# Mutating a minibinder against bacterial flavodoxin

The target is a bacterial flavodoxin: MSTVIIYKSKYGTTEKYARWLAEDLECDLLKVSDAKANHLAQYDTIIYGGGLYAGGVIGFSFIKKNFEKLKDKKIVLFAVGASTQIEKAAEEVTSRNLTEEMRKSIKVFFLRGGLDYKKMNPLDRFLMFTLKTILRAKKADDADSMGILATYGKTVDFTNRKSIEPIVAFVKGE

The starting binder is: MSIYEIALKLVEEYVKKNGEDLNDFTKEVLDKLKKLLKKEIDKKFTKKDEKEFIKLVKLIIKDAMQ

Every structure and binding outcome described here is computed, not measured.

## Step 1: A7K+D21N+L59W

A7K+D21N+L59W gives a poorer predicted binder than the start, which remains the running best. Binder Lys7 adds a hydrogen bond to target Thr130, Asn21 stays peripheral, and Trp59 reaches beyond target Ala54 to Gly55 and Arg96. However, binder Ile60 loses target Leu127, so the bulky tryptophan may disturb its neighbour.

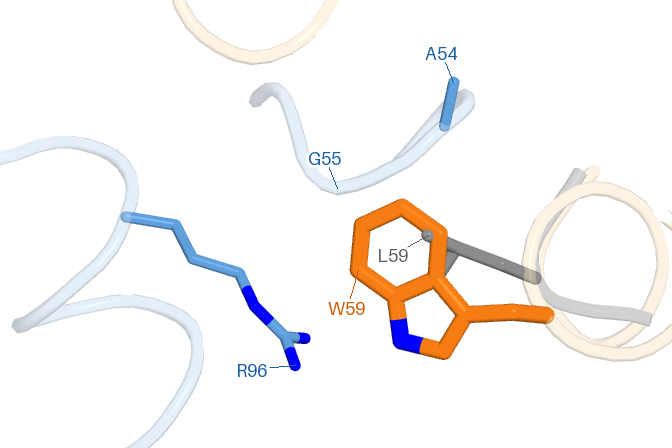
L59W is shown with the old side chain gray, the new one orange, and target Ala54, Gly55 and Arg96 blue. Only one of the repeated predictions is pictured each time, with dashes for its possible hydrogen bonds; the discussion ignores those that don't recur across predictions.

## Step 2: I60L+K62H+D63F

I60L+K62H+D63F is predicted to be harmful and is dropped. In the binder's third helix, Leu60 keeps target Tyr53 but loses Ala54 and Leu127, while His62 only grazes target Ser83. Binder Phe63 makes a backbone hydrogen bond with target Leu52, but its ring cannot replace the aspartate's bond to the target's Ala82 backbone.

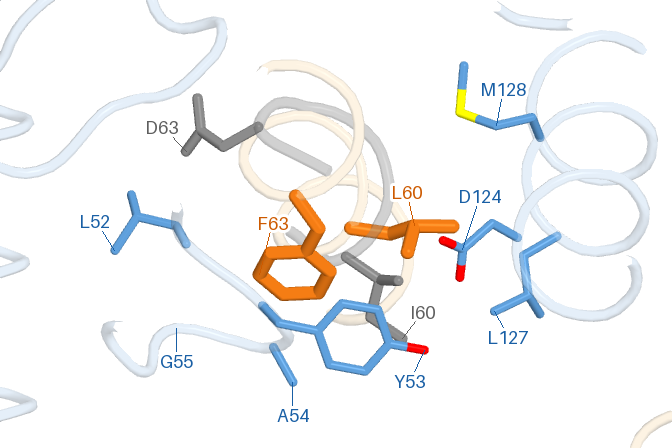
D63F and I60L appear with target Leu52, Tyr53, Ala54 and Leu127.

## Step 3: L10V+F53P+Q66I

L10V+F53P+Q66I makes a far poorer predicted binder and is discarded. It cannot be placed reliably, so only the old contacts offer clues. Binder Leu10 touches target Pro122 and Leu123, Phe53 rests on target Thr130 and Ile134, and Gln66 hydrogen-bonds to target Thr13 and Gly114. Proline may distort the third helix, and isoleucine lacks glutamine's polar tip.

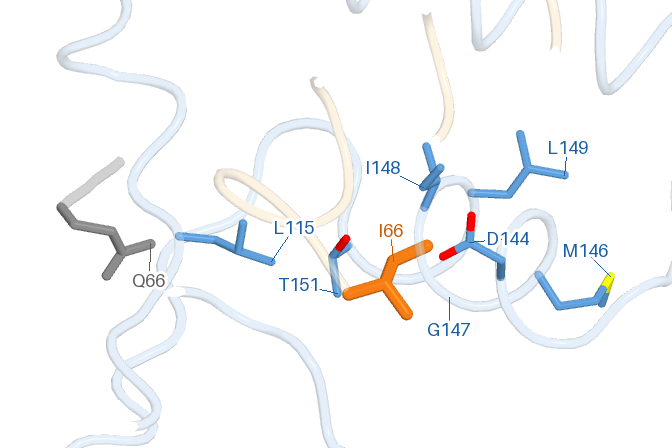
Q66I, with the variant overlaid on the earlier design's pose, is drawn with target Leu115, Asp144 and Ile148.

## Step 4: D21Q+V57K+Q66E

D21Q+V57K+Q66E is predicted to be very harmful and is rejected. Its placement is also uncertain. Binder Val57 normally lies against target Leu127 and Leu131, where lysine would bring a charge into a hydrophobic patch. Glutamate at binder position 66 would remove a side-chain hydrogen-bond donor. Either could contribute.

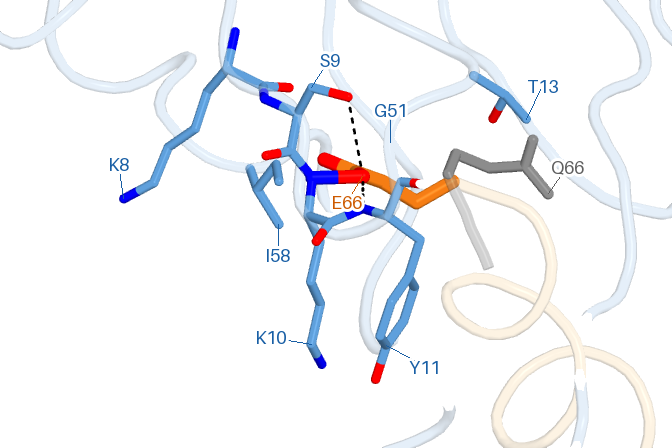
Q66E is shown with target Ser9, Lys10, Tyr11 and Thr13.

## Step 5: E50F+V57W+I61V

With E50F+V57W+I61V, the design is a poorer predicted binder, so the start stands. Binder Phe50 trades a salt bridge to target Lys138 for nonpolar contacts around Ile134 and Leu135. Binder Trp57 hydrogen-bonds to the target's Leu127 backbone, while the shorter Val61 keeps target Met128 but loses Asp124 and Leu127. Redistributing bulk may seat the helix less evenly.

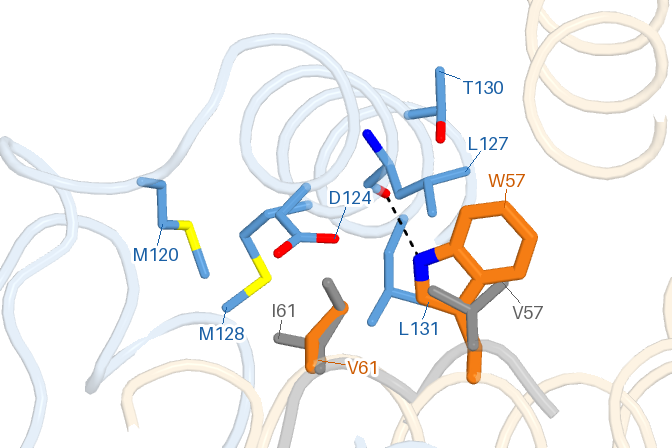
I61V and V57W appear with target Asp124, Leu127, Met128 and Leu131.

## Step 6: L30A+K58L+M65A

L30A+K58L+M65A is predicted to be harmful and is set aside. Binder Leu58 cannot keep lysine's salt bridge to target Asp142 or its hydrogen bond to Ser145. Binder Ala65 is too short to reach target Leu115, Lys119 and Met120 as methionine does. Binder position 30 has no consistent target contact, so any effect there is probably indirect.

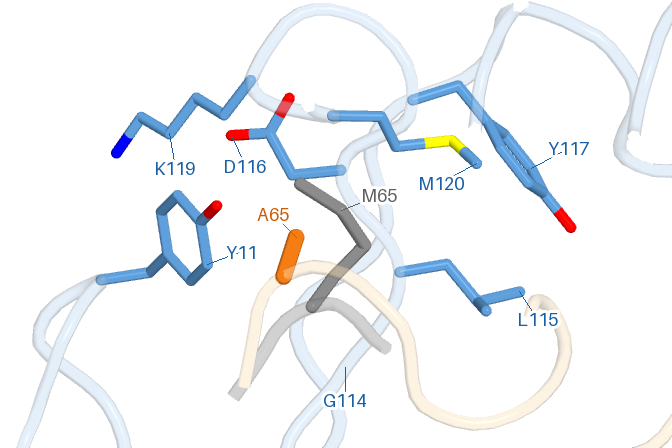
M65A is drawn with target Tyr11, Leu115, Lys119 and Met120.

## Step 7: D21E+I54A+D63A

D21E+I54A+D63A yields a poorer predicted binder and is not kept. Binder Glu21 gains a hydrogen bond to target Ser61 and a salt bridge to Lys65. Meanwhile, binder Ala54 largely withdraws from target Ile134 and Lys138, and Ala63 loses the bond to target Ala82. The peripheral gains apparently cannot offset these truncations.

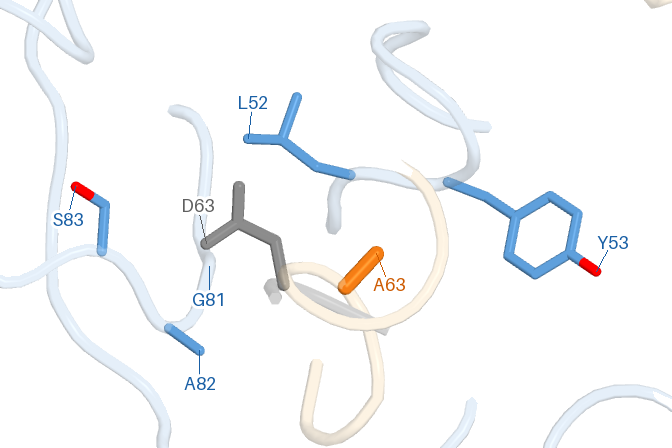
D63A is shown with target Leu52, Gly81 and Ala82.

## Step 8: I54L+D63L

I54L+D63L is predicted to be harmful, leaving the running best unchanged. Binder Leu54 keeps target Ile134 but loses Lys138, and Leu63 keeps target Leu52 but loses Gly81 and Ala82. The salt bridge from binder Lys58 to target Asp142 also disappears. Similar size may not suffice when branching or polarity changes.

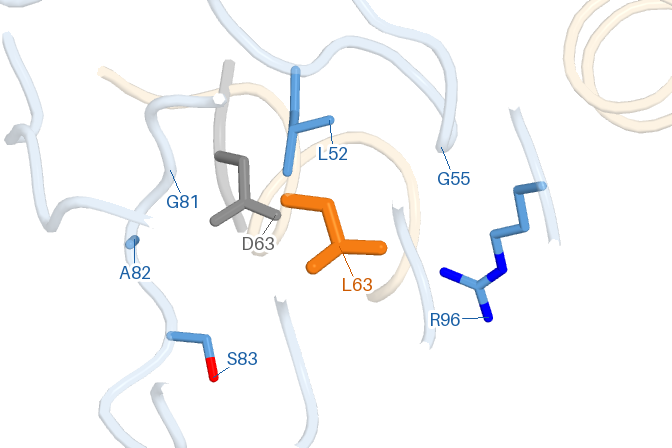
D63L appears with target Leu52, Gly81, Ala82 and Ser83.

## Step 9: A7W+D21Q+V57M

A7W+D21Q+V57M is a poorer predicted binder and is dropped. Binder Trp7 spreads from target Phe126 onto Leu127 and Thr130, while Gln21 stays at the rim. Binder Met57 also reaches target Thr130, which binder Phe53 loses. The larger side chains may be competing for space.

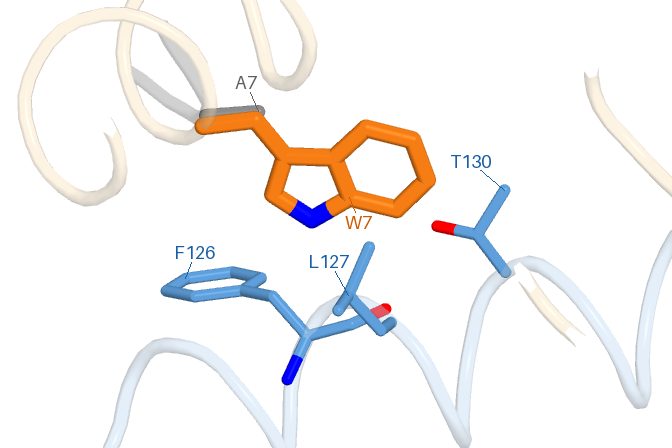
A7W is drawn with target Phe126, Leu127 and Thr130.

## Step 10: N23M+L59Q

N23M+L59Q is predicted to be harmless but no improvement, and is not adopted. Binder Met23 swaps a hydrogen bond to target Asn97 for packing against Gly56, Phe60, Ser61 and Asn97. Binder Gln59 leaves target Ala54, and binder Asp63 shifts its hydrogen bond from target Ala82 to Gly55. These exchanges may roughly cancel.

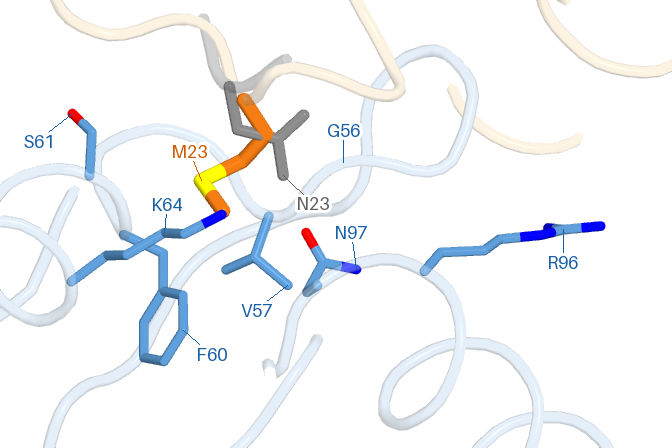
N23M is shown with target Gly56, Phe60, Ser61 and Asn97.

## Step 11: I54M+Q66N

I54M+Q66N produces a poorer predicted binder and is rejected. Binder Met54 moves from target Ile134 and Lys138 to Leu131 and Leu135. Binder Asn66 bonds to the target's Leu52 backbone but gives up Ser9, Thr13, Thr14 and Gly114. The shorter amide appears to sit differently, though either mutation could be responsible.

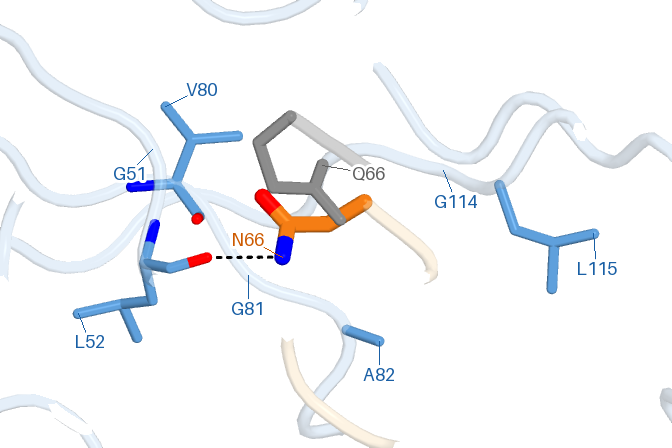
Q66N appears with target Leu52, Gly81 and Gly114.

## Step 12: Y14Q+L59V+Q66L

Y14Q+L59V+Q66L leaves predicted binding about the same, so the start is retained. Binder Gln14 replaces ring packing against target Tyr53 with a hydrogen bond, and Val59 still meets target Ala54. Binder Leu66 loses glutamine's hydrogen bonds and sits only loosely in the pocket. The contacts do not explain why this costs so little.

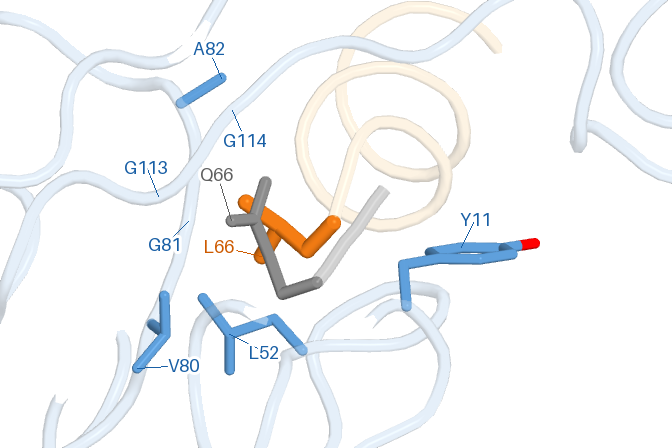
Q66L is drawn with target Tyr11, Val80, Gly113 and Gly114.

## Step 13: A7S+F25Y

A7S+F25Y is a better predicted binder and becomes the running best. In the binder's second helix, Tyr25 preserves the ring's contacts with target Ala54, Gly55 and Arg96 and adds a hydrogen bond to Arg96, presumably through its hydroxyl. Binder Ser7 only brushes target Phe126, while binder Ile6 and Leu10 now settle against that ring. The added bond is a plausible cause, but neither mutation is tested alone.

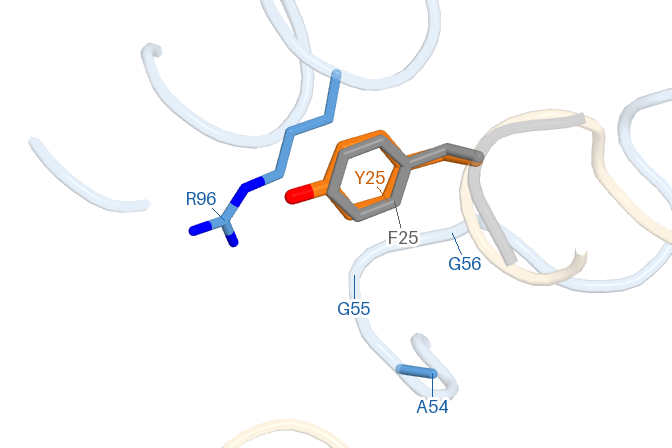
F25Y is shown with target Ala54, Gly55, Gly56 and Arg96.

## Step 14: N23A+A64E

Added to the new running best, N23A+A64E is predicted to be harmless, without benefit, and is left out. Binder Ala23 keeps target Gly56 but loses hydrogen bonds to Val57 and Asn97. Binder Glu64 leaves target Tyr53 and bonds to Asn121, a gain that repulsion from nearby target Asp124 may offset.

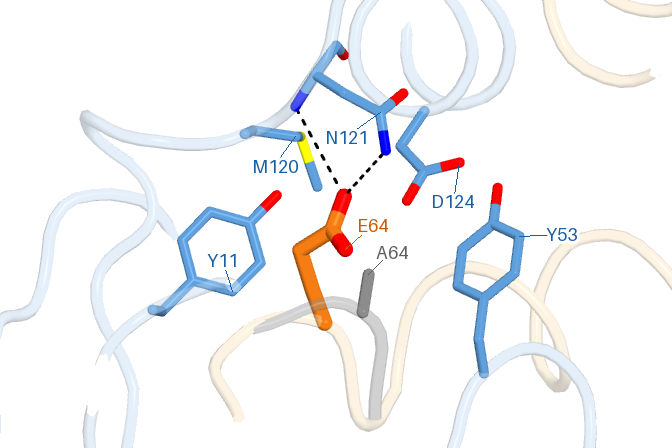
A64E appears with target Tyr53, Met120, Asn121 and Asp124.

## Step 15: I6A+V57M+L59Y

I6A+V57M+L59Y gives a far poorer predicted binder and is discarded. Binder Ala6 still touches target Phe126, and Tyr59 gains a hydrogen bond to target Arg96. As in step 9, binder Met57 reaches target Thr130 while binder Phe53 loses it. Binder Tyr59 and Tyr25 now share a patch, so crowding is possible, though the contacts hardly explain so large a loss.

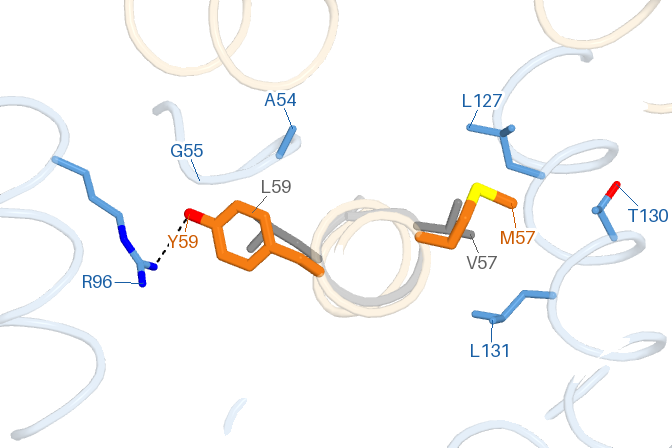
L59Y and V57M are drawn with target Ala54, Arg96, Leu127 and Thr130.

## Step 16: N23A+L56I+V57I

N23A+L56I+V57I is predicted to be helpful and is carried forward. Binder Ile57 keeps valine's contacts with target Leu127 and Leu131, and its extra carbon may fill that hydrophobic patch while preserving the branched shape. Binder Ile56 makes no lasting target contact, and Ala23 again sheds its hydrogen bonds but retains target Gly56. Binder Glu20 gains a backbone bond to target Ser61. No mutation can be credited individually.

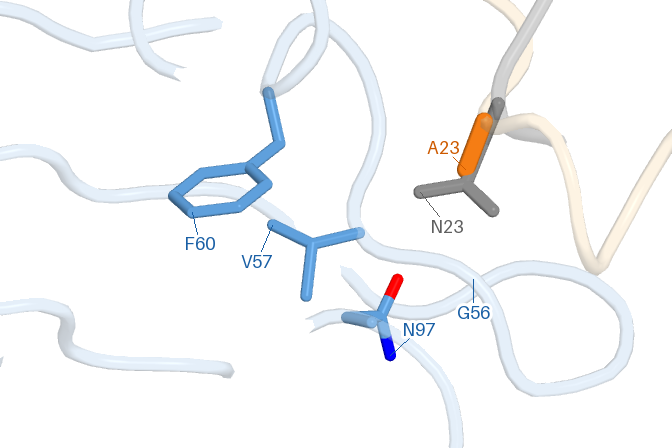
N23A is shown with target Gly56, Val57, Phe60 and Asn97.

## Step 17: I3V+Q66L

I3V+Q66L is a poorer predicted binder than the running best and is dropped. Binder Val3 keeps target Phe126, but Leu66 loses hydrogen bonds to target Lys10, Tyr11, Thr13 and Gly114. Binder Asp63 also releases target Ala82. Since Q66L is tolerated in step 12, either its cost depends on the surrounding sequence or I3V contributes.

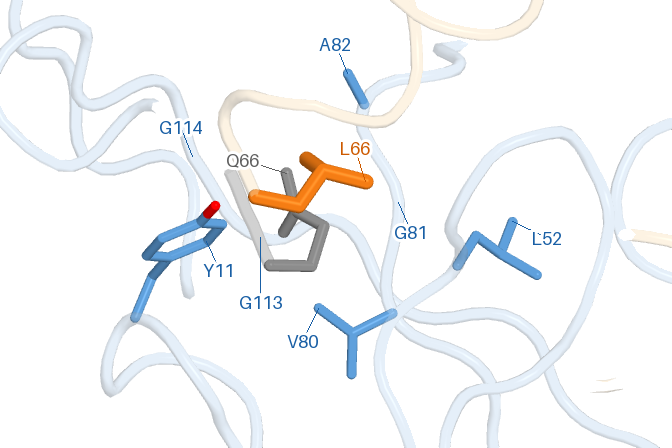
Q66L appears with target Tyr11, Gly81, Ala82 and Gly114.

## The resulting design

The overall best carries A7S+N23A+F25Y+L56I+V57I, from steps 13 and 16. It is a far better predicted binder than the start, with a confidently modelled interface.

Its sequence is: MSIYEISLKLVEEYVKKNGEDLADYTKEVLDKLKKLLKKEIDKKFTKKDEKEFIKIIKLIIKDAMQ

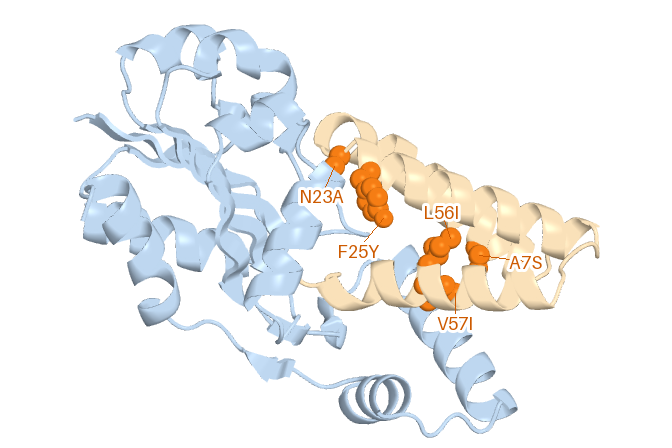
The final complex shows the target in pale blue, the binder in pale orange and the mutated side chains as orange spheres.

## What this flavodoxin wants from a binder

Because the mutations come in groups, preferences at single positions are inferences. The predictions favor closely fitted hydrophobic side chains along the target helix bearing Phe126, Leu127, Leu131 and Ile134. The binder supplies Ile3, Ile6, Leu10 and Phe53, plus isoleucines at 54, 57, 60 and 61, with a small residue at 7.

Beside target Ala54, Gly55 and Arg96, they favor a ring that can also hydrogen-bond, as binder Tyr25 does. Binder Glu50 and Lys58 provide complementary charges, ending up paired with target Lys138 and Asp144. At the binder's tail, they favor polar Asp63 and Gln66 for hydrogen bonding and the long, nonpolar Met65 for packing, although Gln66 is replaceable in one setting. Binder position 23 is more forgiving.

The predictions argue against large aromatics at binder position 59, long or charged side chains at 7 and 57, proline within the third helix, and nonpolar replacements for Asp63. Overall, they favor modest changes that preserve existing packing over bulky ones that merely touch more of the target.